The target is a PHP domain-containing protein from Clostridium sp., possibly just one domain of the full protein. The site is a group of strands and their neighbouring loops, which a 92-residue minibinder meets mainly with one strand and its first helix. All structures and binding effects here are computed rather than measured, and they may be mistaken.

Target sequence: MLMKGDFHMHSTCSDGNLSPTELVRYAKKRKVDIISLTDHNNCDGLDEAINEGKRSDIVVIPGVELSTKYKENRVHILGYFKDDSY

Starting binder: QSYPYPRFIFFGAPKLTKEQSLVMLSSLARLIDEHYDEQEKLHPGDAAKLRDIKRRMLEEFQKAKDAISDSKDGDEKAFARLTQKTIEILLQ

Co-folded model of the target and the binder:
Amino acid sequence: MLMKGDFHMHSTCSDGNLSPTELVRYAKKRKVDIISLTDHNNCDGLDEAINEGKRSDIVVIPGVELSTKYKENRVHILGYFKDDSY
Amino acid sequence: QSYPYPRFIFFGAPKLTKEQSLVMLSSLARLIDEHYDEQEKLHPGDAAKLRDIKRRMLEEFQKAKDAISDSKDGDEKAFARLTQKTIEILLQ
Repeated sequence: MLMKGDFHMHSTCSDGNLSPTELVRYAKKRKVDIISLTDHNNCDGLDEAINEGKRSDIVVIPGVELSTKYKENRVHILGYFKDDSY
Repeated sequence: QSYPYPRFIFFGAPKLTKEQSLVMLSSLARLIDEHYDEQEKLHPGDAAKLRDIKRRMLEEFQKAKDAISDSKDGDEKAFARLTQKTIEILLQ
């Protein structure tokens, strides 16, 4: 069976409906092996998600979704960090 | 206009196994494919431009996957090149 991942997720730290802990537990229930929490414009949930990932045996990659402007266009950028750099 | 360009940047290579890196790149490529298909429907006057951007981005994702699959190079090099290429596509 191929490994499953989800690398674009929002928690209640931005516009999602689940806490970072609940997101990780939900990913475990759905048999997802690796995730990234990518809240809009903040990293506030990353420690919580990574700690729950350790407890739940889910790999959690620290991330962020940056909402910015380039000229007239709104630009959404997904950023991913090394696990020791957040 | 309100559609994103580019959709992602890597601030360093995540510490991942080869398998995890390939899963990540495949997952992000699917997000790109879905995003630009939706943007094409919402902005039919830009359809040719959007298809071209999508094609070039998906090509760079495939090159990164191939580099990881075929090489003993660290994942960091493939992710860094991918970041640079997607930024270049945006700025054209």

Each step mutates the running best, initially the starting binder, and is compared with it.

Q: Is there any predicted binding penalty from P6A+M24Q?

A: Yes, a penalty. M24, on the binder's first helix, rests against target F7 and Y80, whereas glutamine keeps only F7. Strand position 6 touches the target lightly as either proline or alanine. Binder I9, F10 and F11 also lose their packing against target I77, Y80 and F81. A polar amide may suit this aromatic patch poorly, though the two mutations share the blame. Neither is kept.

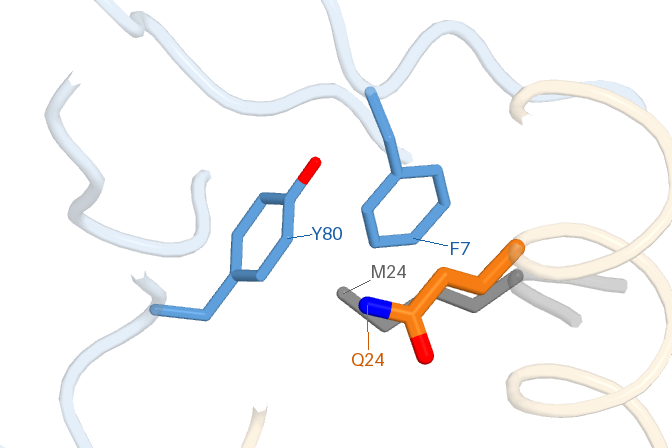
M24Q beside target F7 and Y80, with the old side chain gray, the new one orange and target residues blue. Dashes in these pictures mark polar contacts in a single prediction; the text follows the consensus of the predictions, so the two can differ.

Q: Can you say whether L31E raises predicted binding?

A: It doesn't; binding is about flat. Leucine on the first helix leans on target H8, and glutamate keeps that contact while adding a hydrogen bond. The bond may only repay the cost of taking a charged group partly out of water. The running best stays.

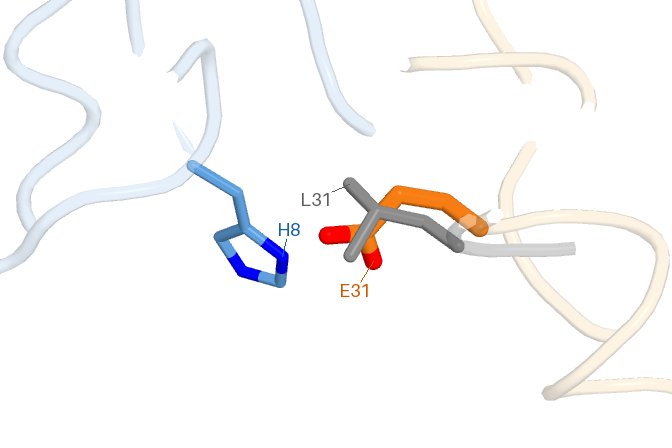
L31E beside target H8.

Q: Does L28Q sacrifice binding strength in the model?

A: Yes, strength is sacrificed. L28, also on the first helix, lies against target Y80. Glutamine trades that packing for a hydrogen bond to the same tyrosine, and binder I9, F10 and F11 again lose their packing. The bond seems a poor substitute for a snug nonpolar contact, and leucine stays.

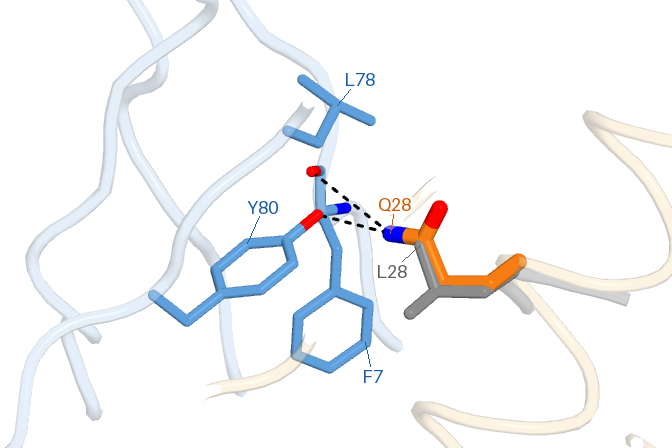
L28Q with target F7, L78 and Y80.

Q: Plainly put, is Q20L expected to help or harm binding?

A: It harms, and badly. Q20 on the first helix fits against target M3 and I34. Leucine might seem a natural partner for these greasy residues, yet the model can no longer place the binder reliably. Glutamine's shape or polar tip may matter, but there are no trustworthy new contacts to tell us. The mutation is dropped.

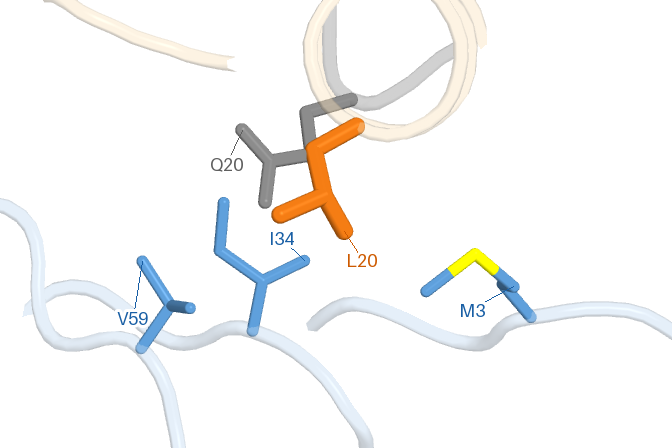
Q20L with target M3, I34 and V59.

Q: How would you characterise the predicted impact of P4E+R7I on the bound state?

A: The bound state is stabilised. P4, in the loop before the binder's strand, only grazes target R74, while glutamate lies along it and forms a salt bridge. On the strand, R7 brushes target H8, H76 and I77, and isoleucine brushes H76 and L78. Charge pairing could help, as could isoleucine's preference for strands, but this step cannot separate them. Both enter the running best.

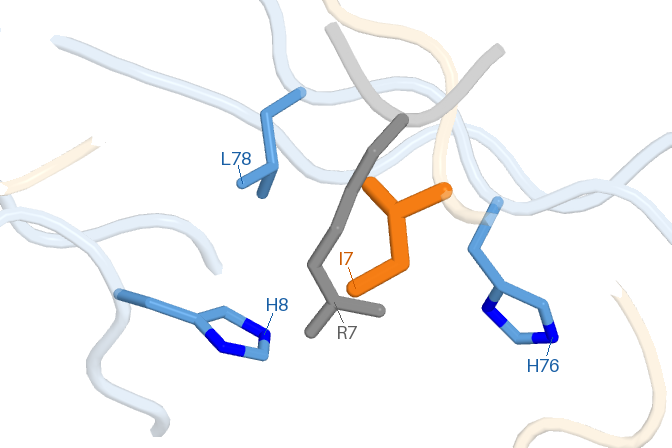
R7I with target H8, H76 and L78.

Q: Is predicted binding to the target enhanced by the M24I variant?

A: No, it is diminished. Like glutamine earlier, isoleucine keeps target F7 but loses Y80, and a new backbone hydrogen bond from binder Y3 to target N73 does not make up for it. Being hydrophobic is apparently not enough: methionine's long, flexible chain probably lets it span both rings. M24 stays.

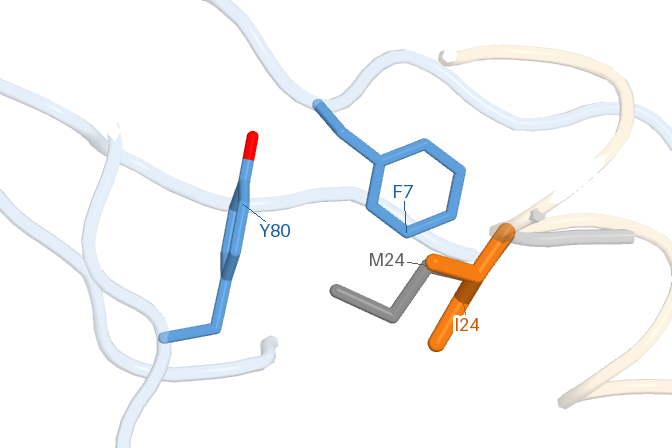
M24I with target F7 and Y80.

Q: Any modelled binding penalty from F11E+K15H?

A: Yes, a large one. In the running best, F11 at the end of the binder's strand only skims target Y80, and loop residue K15 skims target K82 and D83. Glutamate makes a backbone hydrogen bond with Y80, contacts target F81 and hydrogen-bonds to target S85, while histidine settles against K82. These apparent gains do not explain the result, and both mutations are discarded.

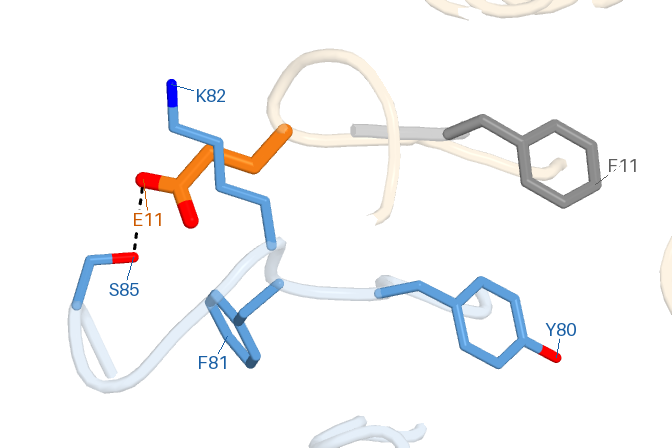
F11E with target Y80, F81, K82 and S85, the old binder overlaid on the new pose.

Q: Would you say P14Q+V23A raises computed binding?

A: It doesn't; it lowers it sharply. Binder loop residue P14 lightly touches target I61, F81 and K82, whereas glutamine bonds to the F81 backbone and rests on K82. On the first helix, V23 reaches target M3 and F7, but alanine reaches only M3. Binder L16 also leaves target I61. The lost nonpolar contacts may outweigh the gains, which include binder S27 bonding to the target G5 backbone and binder L28 meeting F7. Neither mutation can be singled out, and neither is kept.

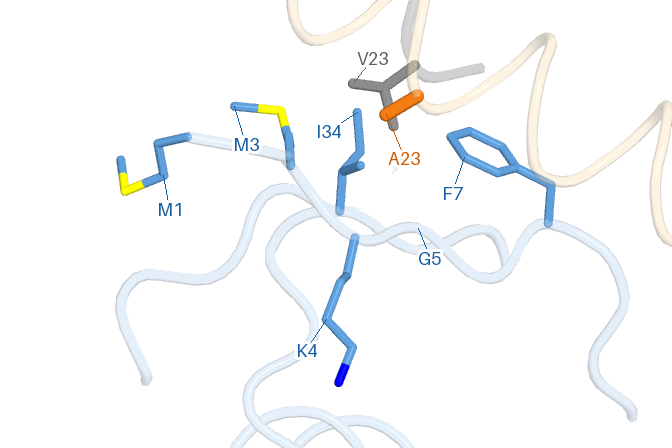
V23A with target M1, M3, K4, G5, F7 and I34.

Q: Is P6I predicted to sacrifice binding strength?

A: No, strength improves greatly. Proline at this strand position has no lasting contact with the target, while isoleucine nestles against target L78. Binder Y3 also gains a backbone hydrogen bond to target N73, and binder L90 meets target V75. Isoleucine probably offers both a better strand residue and a nonpolar side chain long enough to reach L78, which the earlier alanine did not. P6I joins the running best.

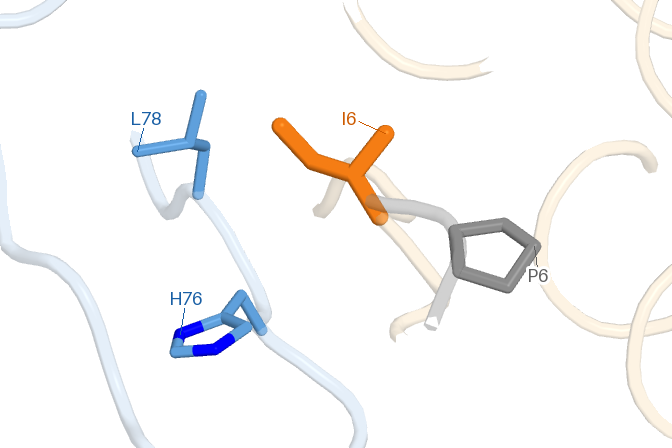
P6I with target H76 and L78, the old binder overlaid on the new pose.

Q: In plain terms, does F10K+Q20W+M24V help or harm predicted binding?

A: It harms severely. Beforehand, binder F10 and M24 both contact target Y80, M24 also contacts target F7, and binder Q20 meets target M3 and I34. Afterwards the model finds no dependable placement for the binder. Positions 20 and 24 have each resisted a single mutation already, but any of the three could be responsible. All are dropped.

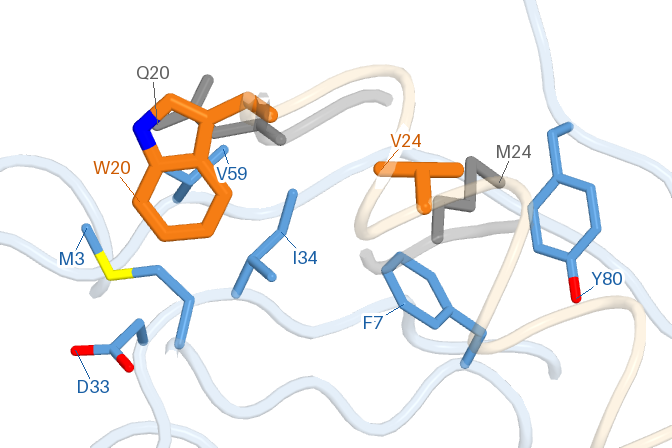
Q20W and M24V with target M3, F7, D33, I34, V59 and Y80.

Q: How would you describe the modelled impact of D73E on the bound state?

A: The bound state is essentially unaltered. Neither aspartate nor glutamate in this binder loop makes a sustained contact with the target, so lengthening the side chain while keeping its charge presumably matters little. The running best stays.

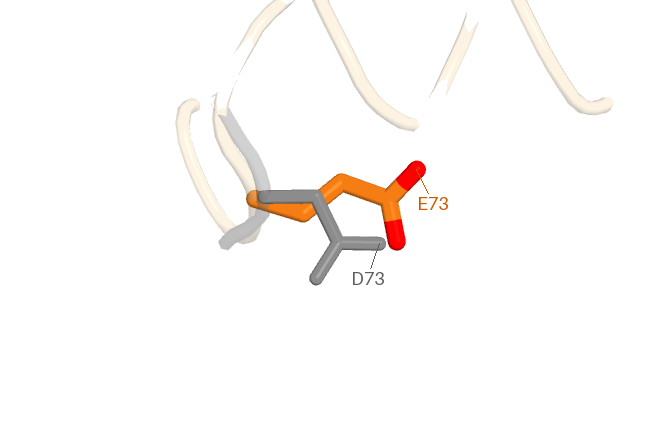
D73E, with no target residue near enough to be drawn.

Q: Is the A13V+L28W variant expected to enhance binding?

A: No, binding is diminished. Binder loop position 13 just grazes target K82 as either residue. Tryptophan at 28 keeps leucine's contact with target Y80 and adds a hydrogen bond to it. However, binder F11 loses its backbone bond with K82, binder K15 slips off K82, and binder L16 leaves target I61. Binder F11 and V23 do gain target G79 and F7, respectively. The bulky ring may shift the fit, though valine could contribute. Neither is kept.

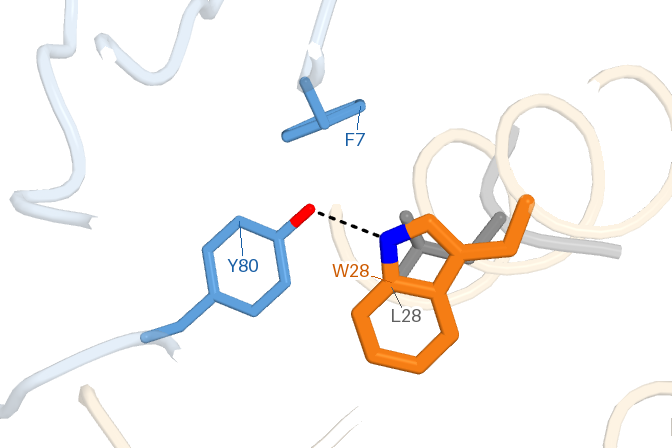
L28W with target F7 and Y80.

Q: Does the model show any binding penalty from E4L+E19Q?

A: None to speak of, and no bonus either. Binder E4 touches target R74 and H76 and forms a salt bridge with R74. Leucine gives up the bridge but adds contact with target V75. On the first helix, position 19 rests on target M3 either way. The salt bridge therefore looks replaceable, perhaps by extra packing, unless E19Q masks a loss. The running best stays.

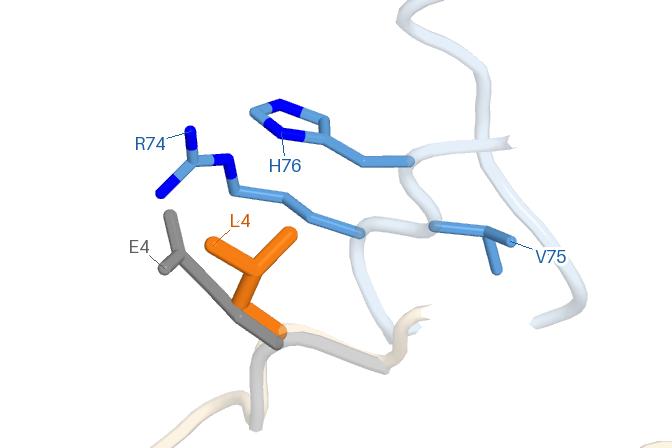
E4L with target R74, V75 and H76.

Q: Can you say whether I9W+G12W+E76W raises modelled binding?

A: It doesn't; it lowers it a great deal. At strand position 9, tryptophan keeps isoleucine's contact with target I77 and its backbone bonds with target L78 and Y80. Loop residue G12 hardly reaches target K82, while tryptophan leans on it. On the third helix, E76W removes a salt bridge to K82 and leaves no lasting contact. Binder Y3 and I6 lose their packing against target N73 and L78, and binder F11 loses its backbone bond with K82, although F11 and binder V23 pick up target G79 and F7. The added bulk may disturb the strand pairing, and the lost bridge may add to the cost. All three are discarded.

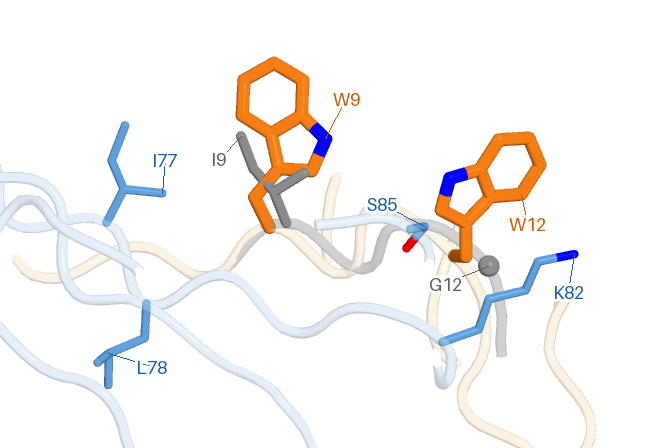
I9W and G12W with target I77, L78, K82 and S85.

Q: Does F8H+L31E+D75N sacrifice predicted binding strength?

A: No, strength improves. On the binder's strand, F8 contacts target L78, while histidine contacts both L78 and Y80. E31 again adds a hydrogen bond to target H8, and position 75 on the third helix stays clear of the target. Binder S2 gains a bond to the target E72 backbone and binder L28 reaches target F7, while binder Y3 loses a backbone bond with target R74 and binder L90 leaves target V75. Since L31E alone was neutral in an earlier design, F8H is a plausible contributor, but nothing isolates it. All three enter the running best.

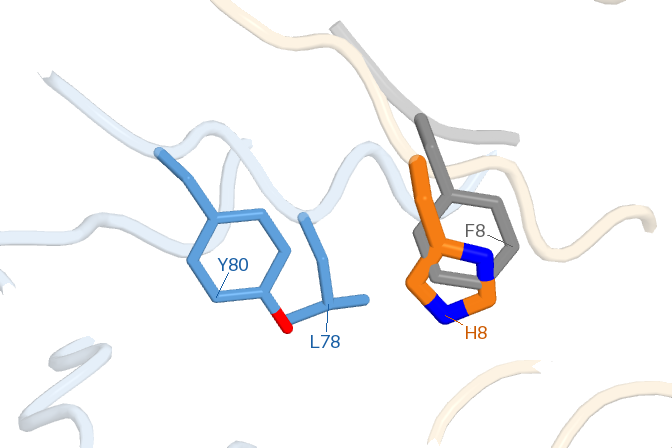
F8H with target L78 and Y80.

Q: Put plainly, does Y5H help or harm the binder's computed binding?

A: Neither, really. Y5 begins the binder's strand, touching target N73 and V75 and making backbone bonds with target R74 and H76. Histidine loses N73 but keeps the rest. Elsewhere, binder K15 gains a salt bridge with target D83, binder F11 meets target G79, and binder L90 leaves target Y70. The preserved backbone pairing may be what counts here. Tyrosine stays.

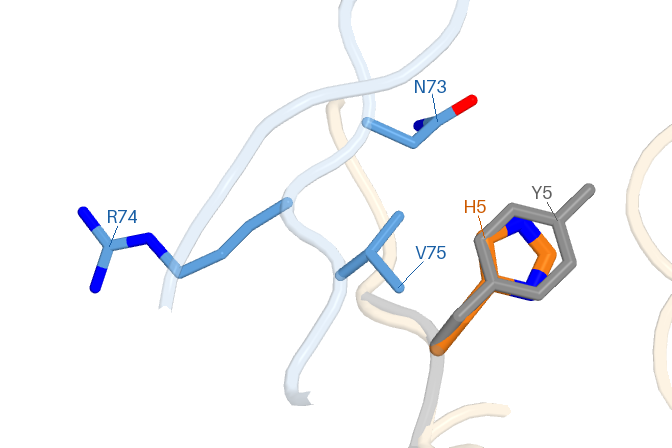
Y5H with target N73, R74 and V75.

The best design overall carries P4E+P6I+R7I+F8H+L31E+D75N. It is predicted to bind far better than the starting binder, and its interface is modelled with confidence.

Final binder: QSYEYIIHIFFGAPKLTKEQSLVMLSSLAREIDEHYDEQEKLHPGDAAKLRDIKRRMLEEFQKAKDAISDSKDGNEKAFARLTQKTIEILLQ

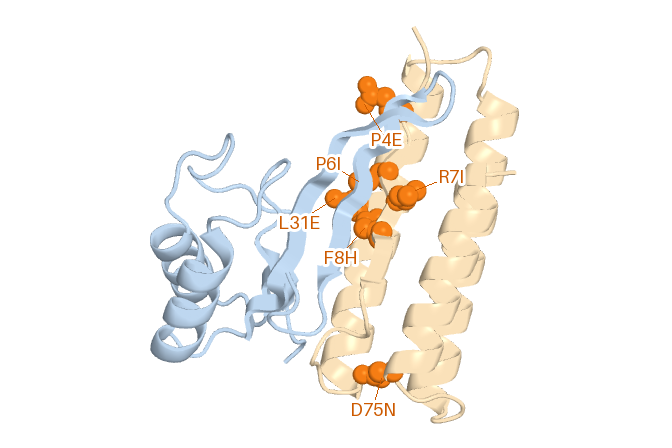
The whole final complex, with the target pale blue, the binder pale orange and side chains that differ from the start as orange spheres.

So what does this target want? The predictions favor a binder strand whose positions 5, 7, 9 and 11 pair, backbone to backbone, with the target from R74 to K82. They favor isoleucine at binder position 6, against target L78, and the best design also has isoleucines at 7 and 9 covering target V75 and I77. Rings at binder positions 8, 10 and 11 meet target Y80 and F81, though none is tested alone.

On the binder's first helix, the predictions favor glutamine at 20 against target M3 and I34, and methionine at 24 and leucine at 28 against target F7 and Y80. Binder positions 4, 5, 19, 31 and 73 appear more forgiving. The things to avoid are proline at binder position 6, replacing Q20 or M24, loading the strand and its following loop with tryptophans, and trading a well-fitted nonpolar contact for a hydrogen bond.